**How Does a Minibinder Meet an Arginine-Rich Face of an Mrr Domain?**

What makes this site a hard one? The target is a restriction endonuclease type IV Mrr domain-containing protein from Chloroflexota. The surface in question crowds arginines (Arg25, Arg28, Arg48, Arg49, Arg66, Arg67) around greasy residues such as Ile24, Leu30, Leu50, Leu62 and Leu65, with the acids Asp58 and Glu61 close by. A binder has to bury the greasy parts without leaving all that charge unanswered. The binder here is an 87-residue helical minibinder. Everything below, structures and binding effects alike, is a computed estimate that only experiments could confirm.

Target sequence: MPSTRELCQLARQAGYEVIGEQQIRTNRWLLTLRDAEHAELLVLVQARRLVVAADVQDLAELVQLRRASRGILLVYGGTFSPAAQRTLAELPGAPLQLCGALPPAAPPAPDERIKVVAPHPIG

Starting binder, the first reference: GRVVSEAEARRLLREAIEEFLENERLNAAEQRRRTQAFFRDLEADARRRGDALDPEALARLRRSFAPPEGFYAPVQPDLFEEVRREQ

Predicted starting complex, target first:
């Protein structure tokens, strides 16, 4: 079971600014983060074996109610149900992600994604 | 119909039991206080922004963030009811 301090440290290590944190239950937190573009995002952390469709709906509603730019549903030590993945697919245009680890606050630079030498297209 | 393996069924049950045990680690009154504080803060933030929160969305969130029915009762919780509720 992670602590609130550990979760905040993981967010900072991924490059986010932590502007708010609140433990809602033993195994549930809401983090309010700022990314490299200074956009505010919500991270709903679920420290459980199975994260379900209702959790996706909860995050979707929280993002709207808080006027956040996007939301991340983060499972800690578990997986997402097929119903959770289907629920996300049924919310087209919702700025949500389901994650097992926080993505970097800044997207990978194009050079980093192309560093692997690729064959020359003409030759 | 999707086929659920015996290993998947055991895993889902174990996860439900583990969640129940994790919820028991915290004092039930403290969990309730934290949840109530969360919703107070959510409503206060909306008020500062001049936003009206959808009462149906709030009600759904309150139900979703609440523990399963009977969890805070003085009677010992029913583990199998909690597992069934996750379906």
């Amino acid at each position: 079971m992670p602590s609130t301090r550990e979760l905040c440290q993981l967010a900072r290590q991924a490059g986010y600014e932590v502007i708010g944190e609140q433990q809602i239950r033993t195994n549930r937190w809401l983090l309010t983060l700022r990314d490299a573009e200074h956009a505010e995002l919500l991270v709903l952390v679920q420290a459980r074996r199975l994260v379900v469709a209702a959790d996706v709906q909860d995050l979707a509603e929280l993002v709207q109610l808080r006027r956040a730019s996007r939301g991340i549903l983060l499972v800690y030590g578990g997986t997402f149900s097929p119903a959770a993945q289907r629920t996300l697919a049924e919310l087209p245009g919702a700025p949500l992600q389901l994650c097992g680890a926080l993505p970097p606050a800044a997207p990978p630079a194009p050079d980093e994604r192309i560093k692997v030498v690729a064959p020359h297209p003409i030759g | 119909g999707r086929v659920v393996s015996e290993a998947e069924a055991r895993r889902l049950l174990r996860e439900a039991i583990e969640e129940f045990l994790e919820n028991e680690r915290l004092n039930a009154a403290e969990q309730r206080r934290r949840t109530q504080a969360f919703f107070r803060d959510l409503e206060a933030d909306a008020r500062r922004r001049g936003d009206a929160l959808d009462p149906e969305a709030l009600a759904r969130l309150r139900r979703s963030f609440a523990p399963p029915e009977g969890f805070y009762a003085p009677v010992q919780p029913d583990l199998f009811e909690e597992v069934r509720r996750e379906q």

1. Is this binder improved by N23D? It appears so: predicted binding gets better, and the mutation joins the reference. Position 23 lies on the binder's first helix, where Asn23 only grazes the target's Thr26 and Asn27. Asp23 forms a salt bridge with the target's Arg25 and a hydrogen bond to Thr26. The likely reason is charge: an acid suits an arginine better than a neutral amide does. Elsewhere, binder Arg34 loses its hydrogen bond to the target's Gln23, so the gain is not free.

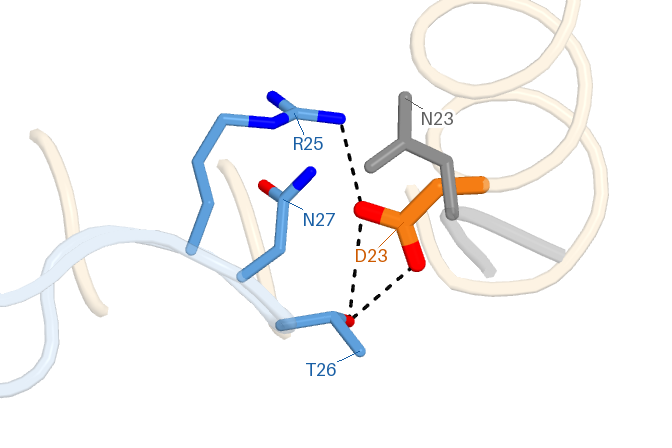
Close-up of N23D, with the old side chain in gray, the new one in orange and the target's Arg25, Thr26 and Asn27 in blue. Each close-up shows one of several predicted models, with close polar atoms joined by dashes; only those that persist from model to model count as bonds in the text.

2. Say we engineer R49Y into the binder. Gain, loss, or no real change in binding? Loss, by prediction, so the reference stays as it is. Binder Arg49, late in the first helix, hydrogen-bonds through its side chain to the backbone of the target's Leu65 and packs against Arg66, although it sits near the like charge of Arg67. Tyr49 removes that like charge but keeps only light contact with Arg66 and Arg67. The lost hydrogen bond and packing probably matter more than the relief.

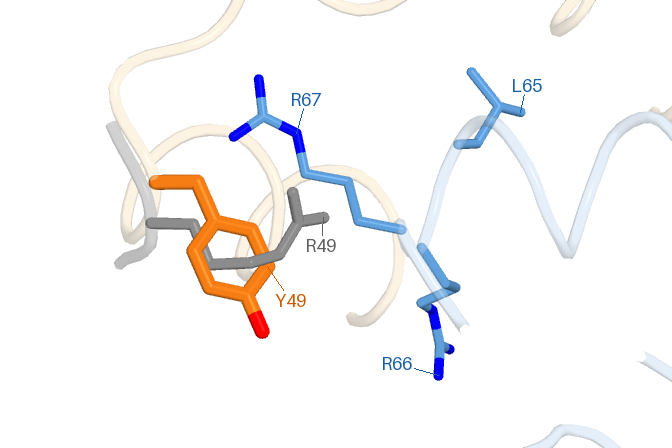
Close-up of R49Y with the target's Leu65, Arg66 and Arg67.

3. If A16D goes into the binder, is the complex with the target more or less stable? More stable, the model predicts, and the mutation is carried forward. Ala16, on the first helix, has only slight contact with the target's Arg48 and Leu50. Asp16 packs against Arg48 and Arg49, forms a salt bridge with Arg49, and hydrogen-bonds to the backbone of Arg49 and Leu50. A small greasy side chain can do none of this polar work, which probably accounts for the gain.

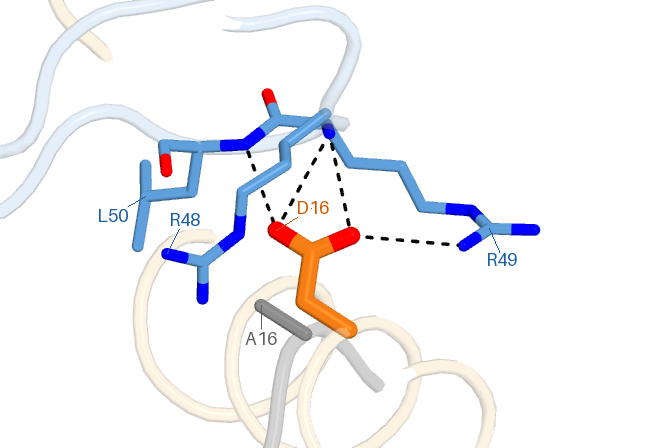
Close-up of A16D with the target's Arg48, Arg49 and Leu50.

4. Any binding benefit from R60K? No benefit and no harm is predicted, and the reference stands. Arg60, on the binder's second helix, forms salt bridges with the target's Asp58 and Glu61 and packs on Gln57 and Glu61. Lys60 keeps just a light touch on Glu61. Lysine is still positively charged, so some attraction to these acids may persist, but the contacts alone would have suggested a loss.

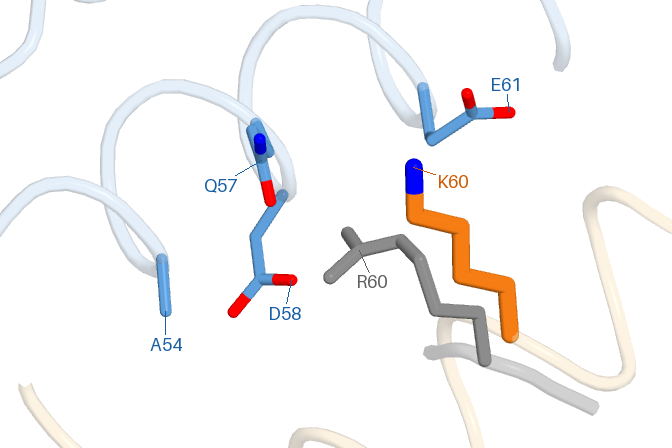
Close-up of R60K with the target's Ala54, Gln57, Asp58 and Glu61.

5. Is this binder improved by Q31R? It appears not; predicted binding hardly moves, and the mutation is not kept. Gln31, on the first helix, packs on the target's Arg25 and hydrogen-bonds to both the side chain and the backbone of Thr26. Arg31 loses those bonds and only brushes Ile24 and Arg25. Setting a positive side chain beside Arg25 looks unhelpful, yet the estimate shows no penalty, and the contacts do not say why.

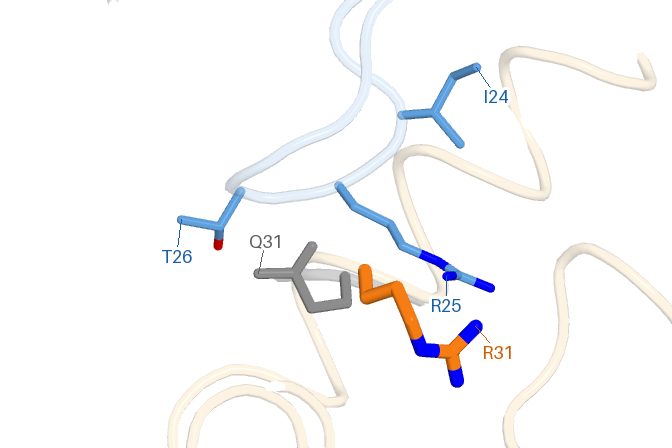
Close-up of Q31R with the target's Ile24, Arg25 and Thr26.

6. Say we engineer A9M + L12I into the binder. Gain, loss, or no real change? Loss, according to the prediction, and the reference is unchanged. Both positions are on the first helix. Met9 packs on the target's Leu50, just as Ala9 does. Leu12 packs on Arg49 and Leu50, while Ile12 keeps only Arg49. The weaker hold on Leu50 at position 12 may contribute, but the two mutations arrive together and neither can be blamed alone. Contacts at the binder's Arg2 and Val3 also vanish, though they vanish in the two previous candidates too, without a predicted cost.

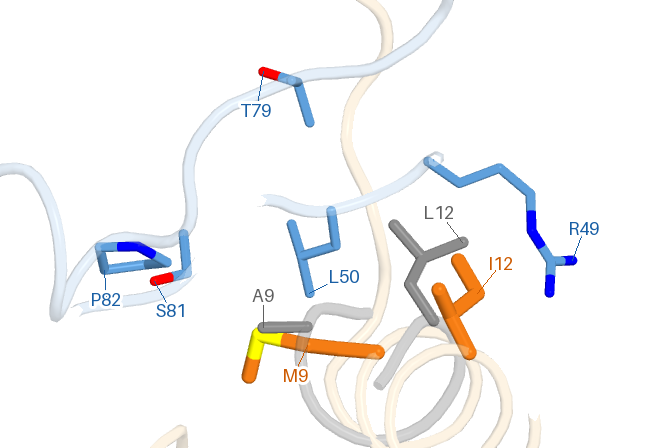
Close-up of A9M + L12I with the target's Arg49, Leu50, Thr79, Ser81 and Pro82.

7. If Q31N + P74T goes into the binder, is the complex more or less stable? More stable, by prediction, and both mutations enter the reference. Asn31 keeps all that Gln31 has: packing on the target's Arg25 and hydrogen bonds to the side chain and backbone of Thr26. Position 74, on the third helix, has no steady target contact before or after. Nearby, binder Arg34 regains its hydrogen bond to the target's Gln23, and the backbones of binder Thr35 and target Ile24 pair up. Those new bonds may help, but which mutation brings them is unresolved.

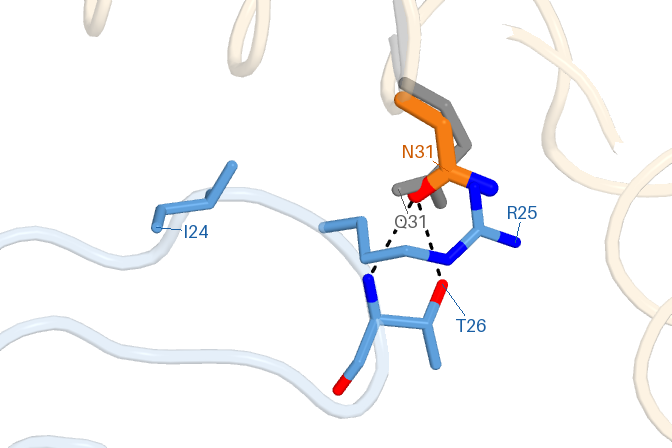
Close-up of Q31N with the target's Ile24, Arg25 and Thr26.

8. Any binding benefit from E15A + E81R? None is predicted, and no harm either; the reference stays. Glu15, on the first helix, packs on the target's Arg49 and forms a salt bridge with it. Ala15 keeps the packing and loses the charge pairing. Position 81, on the fourth helix, has no steady target contact with either residue. Asp16 also pairs with Arg49, so the site may tolerate losing one acid.

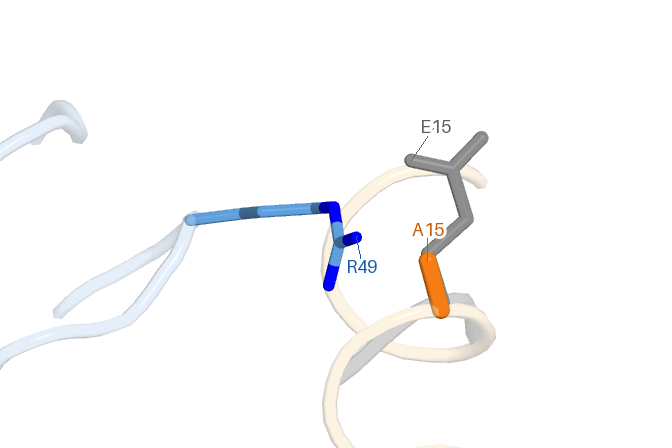
Close-up of E15A with the target's Arg49.

9. Is this binder improved by E15A alone? It appears not; again, predicted binding stays about level and the reference holds. The change at the target's Arg49 is the same: packing remains, the salt bridge goes. With E81R absent, this shows that the neutral result does not depend on a hidden gain at position 81 masking a loss at position 15.

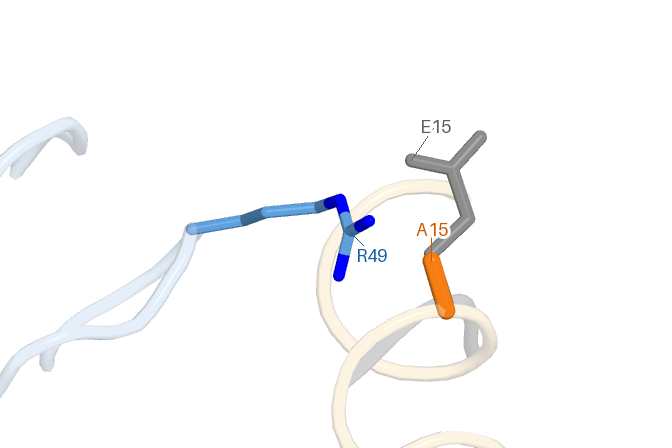
Close-up of E15A, made on its own, with the target's Arg49.

10. Say we engineer V3L + D16A into the binder. Gain, loss, or no real change? Loss, the model predicts, so the reference keeps Val3 and Asp16. Position 3, in a loop near the start of the chain, has no steady target contact either way. Ala16 gives up the salt bridge with the target's Arg49 and the hydrogen bonds to the backbone of Arg49 and Leu50, leaving a faint touch on Leu50. Binder Glu19 loses its own salt bridge with Arg49 as well. The missing acid is the likelier cause, in keeping with the gain from A16D, but the pair is not separated here.

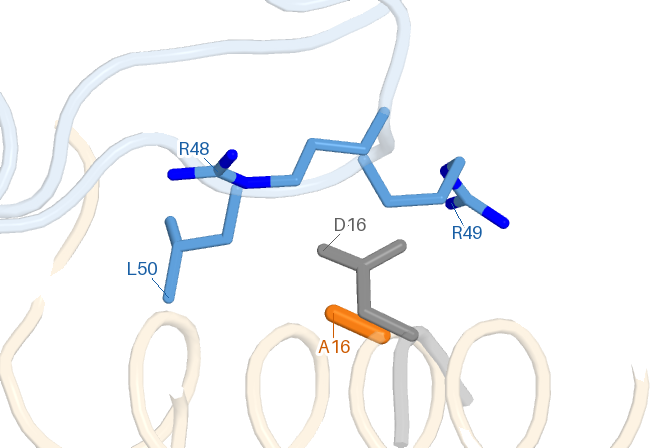
Close-up of D16A with the target's Arg48, Arg49 and Leu50.

11. If L53V goes into the binder, is the complex more or less stable? About equally stable, by prediction, and the reference is unchanged. Leu53 sits in the loop between the first two helices and packs on the target's Leu65. Val53, being smaller, only skims it. Both are greasy, which may be enough for this spot.

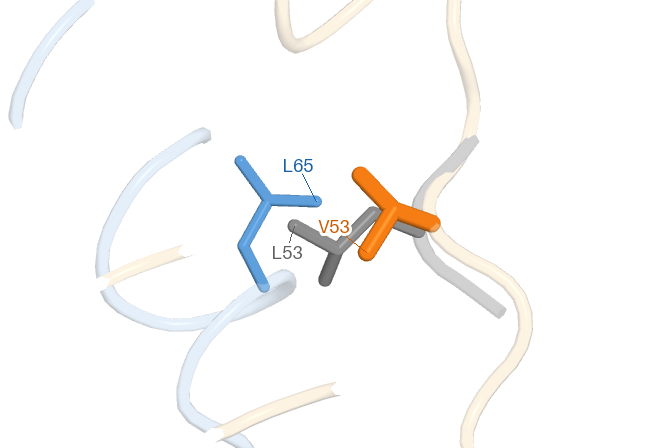
Close-up of L53V with the target's Leu65.

12. Any binding benefit from D45E + R49D? No predicted benefit, no predicted harm; the reference stands. Asp45 only grazes the target's Arg66, whereas the longer Glu45 forms a salt bridge with it. Binder Asp49 has no steady target contact, losing Arg49's hydrogen bond to the backbone of Leu65 and its packing on Arg66. The new salt bridge may offset that loss, which would fit the poorer forecast for R49Y, but the pair leaves this open.

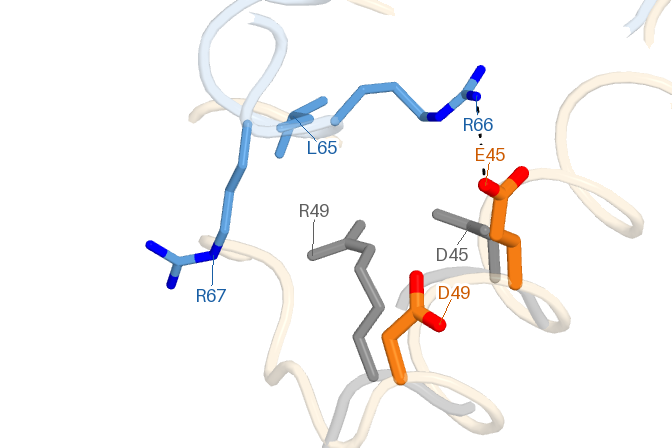
Close-up of D45E + R49D with the target's Leu65, Arg66 and Arg67.

13. Is this binder improved by E6K? It appears not; the prediction shows no real change, and the mutation is dropped. Position 6, at the start of the first helix, has no steady target contact as either Glu or Lys. A few contacts shift elsewhere, with binder Tyr72 gaining a hydrogen bond to the target's Arg48 and Leu42 losing its packing on Leu65. Reversing a charge that touches nothing steadily would be expected to matter little.

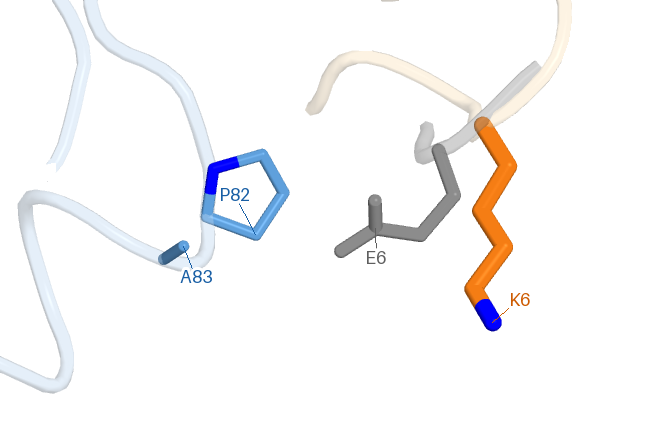
Close-up of E6K with the target's Pro82 and Ala83.

14. Say we engineer L12F + L61R into the binder. Gain, loss, or no real change? Loss, by prediction, and the reference remains. Phe12 keeps the packing on the target's Arg49 and Leu50 and adds Thr79. On the second helix, Leu61 packs on Asp58 and Leu62; Arg61 gives up Leu62 for a salt bridge with Glu61 and a hydrogen bond to the backbone of Asp58. These local contacts look favorable, so they do not explain the result. Losses elsewhere, including binder Phe38's packing on Leu30 and Leu53's on Leu65, may, but neither mutation can be singled out.

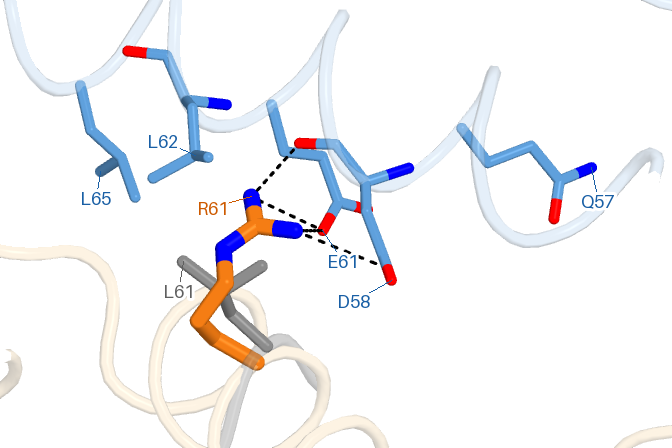
Close-up of L61R with the target's Gln57, Asp58, Glu61, Leu62 and Leu65.

15. If E15D goes into the binder, is the complex more or less stable? About equally stable, the model expects, and Glu15 stays in the reference. Asp15 still packs on the target's Arg49 but, with its shorter side chain, no longer forms the salt bridge. That matches E15A: at this position the charge pairing seems dispensable.

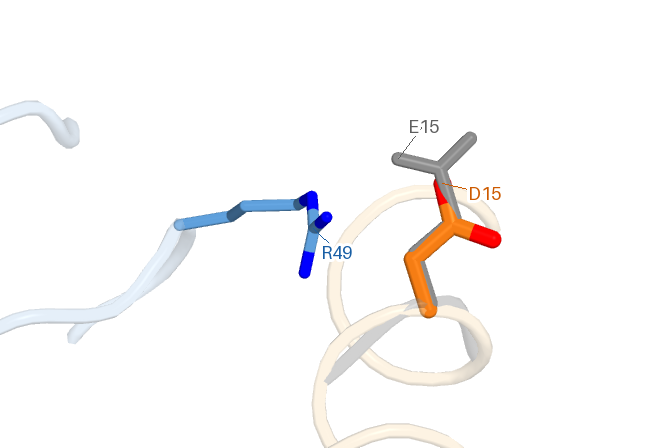
Close-up of E15D with the target's Arg49.

16. Any binding benefit from D23Y? None; it is a predicted liability, and Asp23 stays. Asp23 holds the target's Arg25 by a salt bridge and Thr26 by a hydrogen bond and packing. Tyr23 packs more widely, on Met1, Thr26 and Asn27, but loses both polar links. The backbone pairing between binder Thr35 and target Ile24 goes too. Aromatic surface probably cannot replace a negative charge beside Arg25.

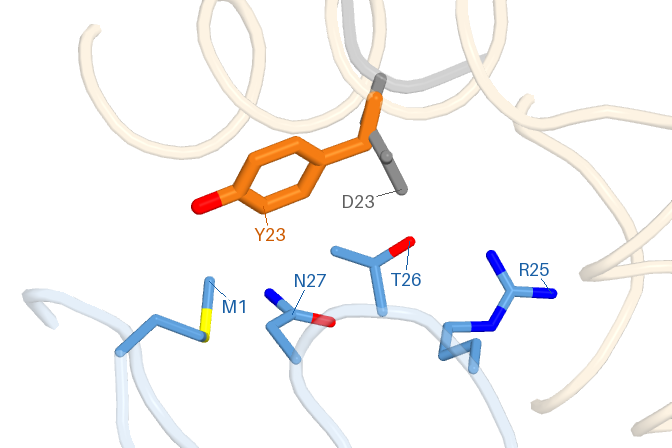
Close-up of D23Y with the target's Met1, Arg25, Thr26 and Asn27.

Which candidate ends up as the overall best? It is the one carrying N23D + A16D + Q31N + P74T, predicted to bind far better than the starting design.

Final binder: GRVVSEAEARRLLREDIEEFLEDERLNAAENRRRTQAFFRDLEADARRRGDALDPEALARLRRSFAPPEGFYATVQPDLFEEVRREQ

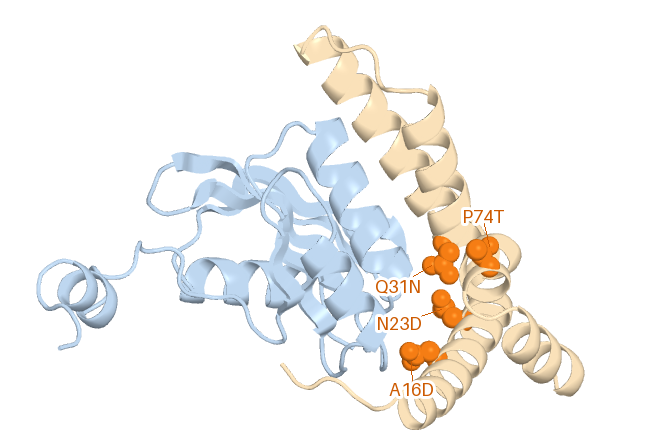
The whole final complex, with the target in pale blue, the binder in pale orange, and the side chains that differ from the start as orange spheres.

So what does this target want from a binder? Above all, the predictions favor acids on the first helix, facing the arginines. Asp23, answering the target's Arg25, has the clearest support: it beats Asn and Tyr. Asp16, answering Arg49, beats Ala, and a reversal made alongside V3L points the same way. Not every acid counts equally, since position 15 tolerates Glu, Asp or Ala.

Where does the greasy side belong? Leu12, Phe38, Leu42, Leu53, Leu61 and Phe65 of the binder cover the target's Ile24, Leu30, Leu50, Leu62, Leu65 and their neighbors. Leu53 can shrink to Val without predicted cost. Changes at Leu12 and Leu61 appear only in losing pairs, so keeping leucine there is the cautious choice. Phe38, Leu42 and Phe65 are untested.

And the polar positions? A small amide at position 31 keeps its bonds to Thr26, though Asn's own share of the gain is unproven. Position 60, near Asp58 and Glu61, accepts Arg or Lys. Arg49 of the binder is better kept than swapped for Tyr; Asp there is neutral only in company with D45E.

What is best avoided? The predictions speak against trading the acid at position 23 for aromatic bulk and, less certainly, against removing the one at position 16. They also warn against judging a mutation by its new contacts alone, because several candidates lose or gain contacts with no matching change in predicted binding.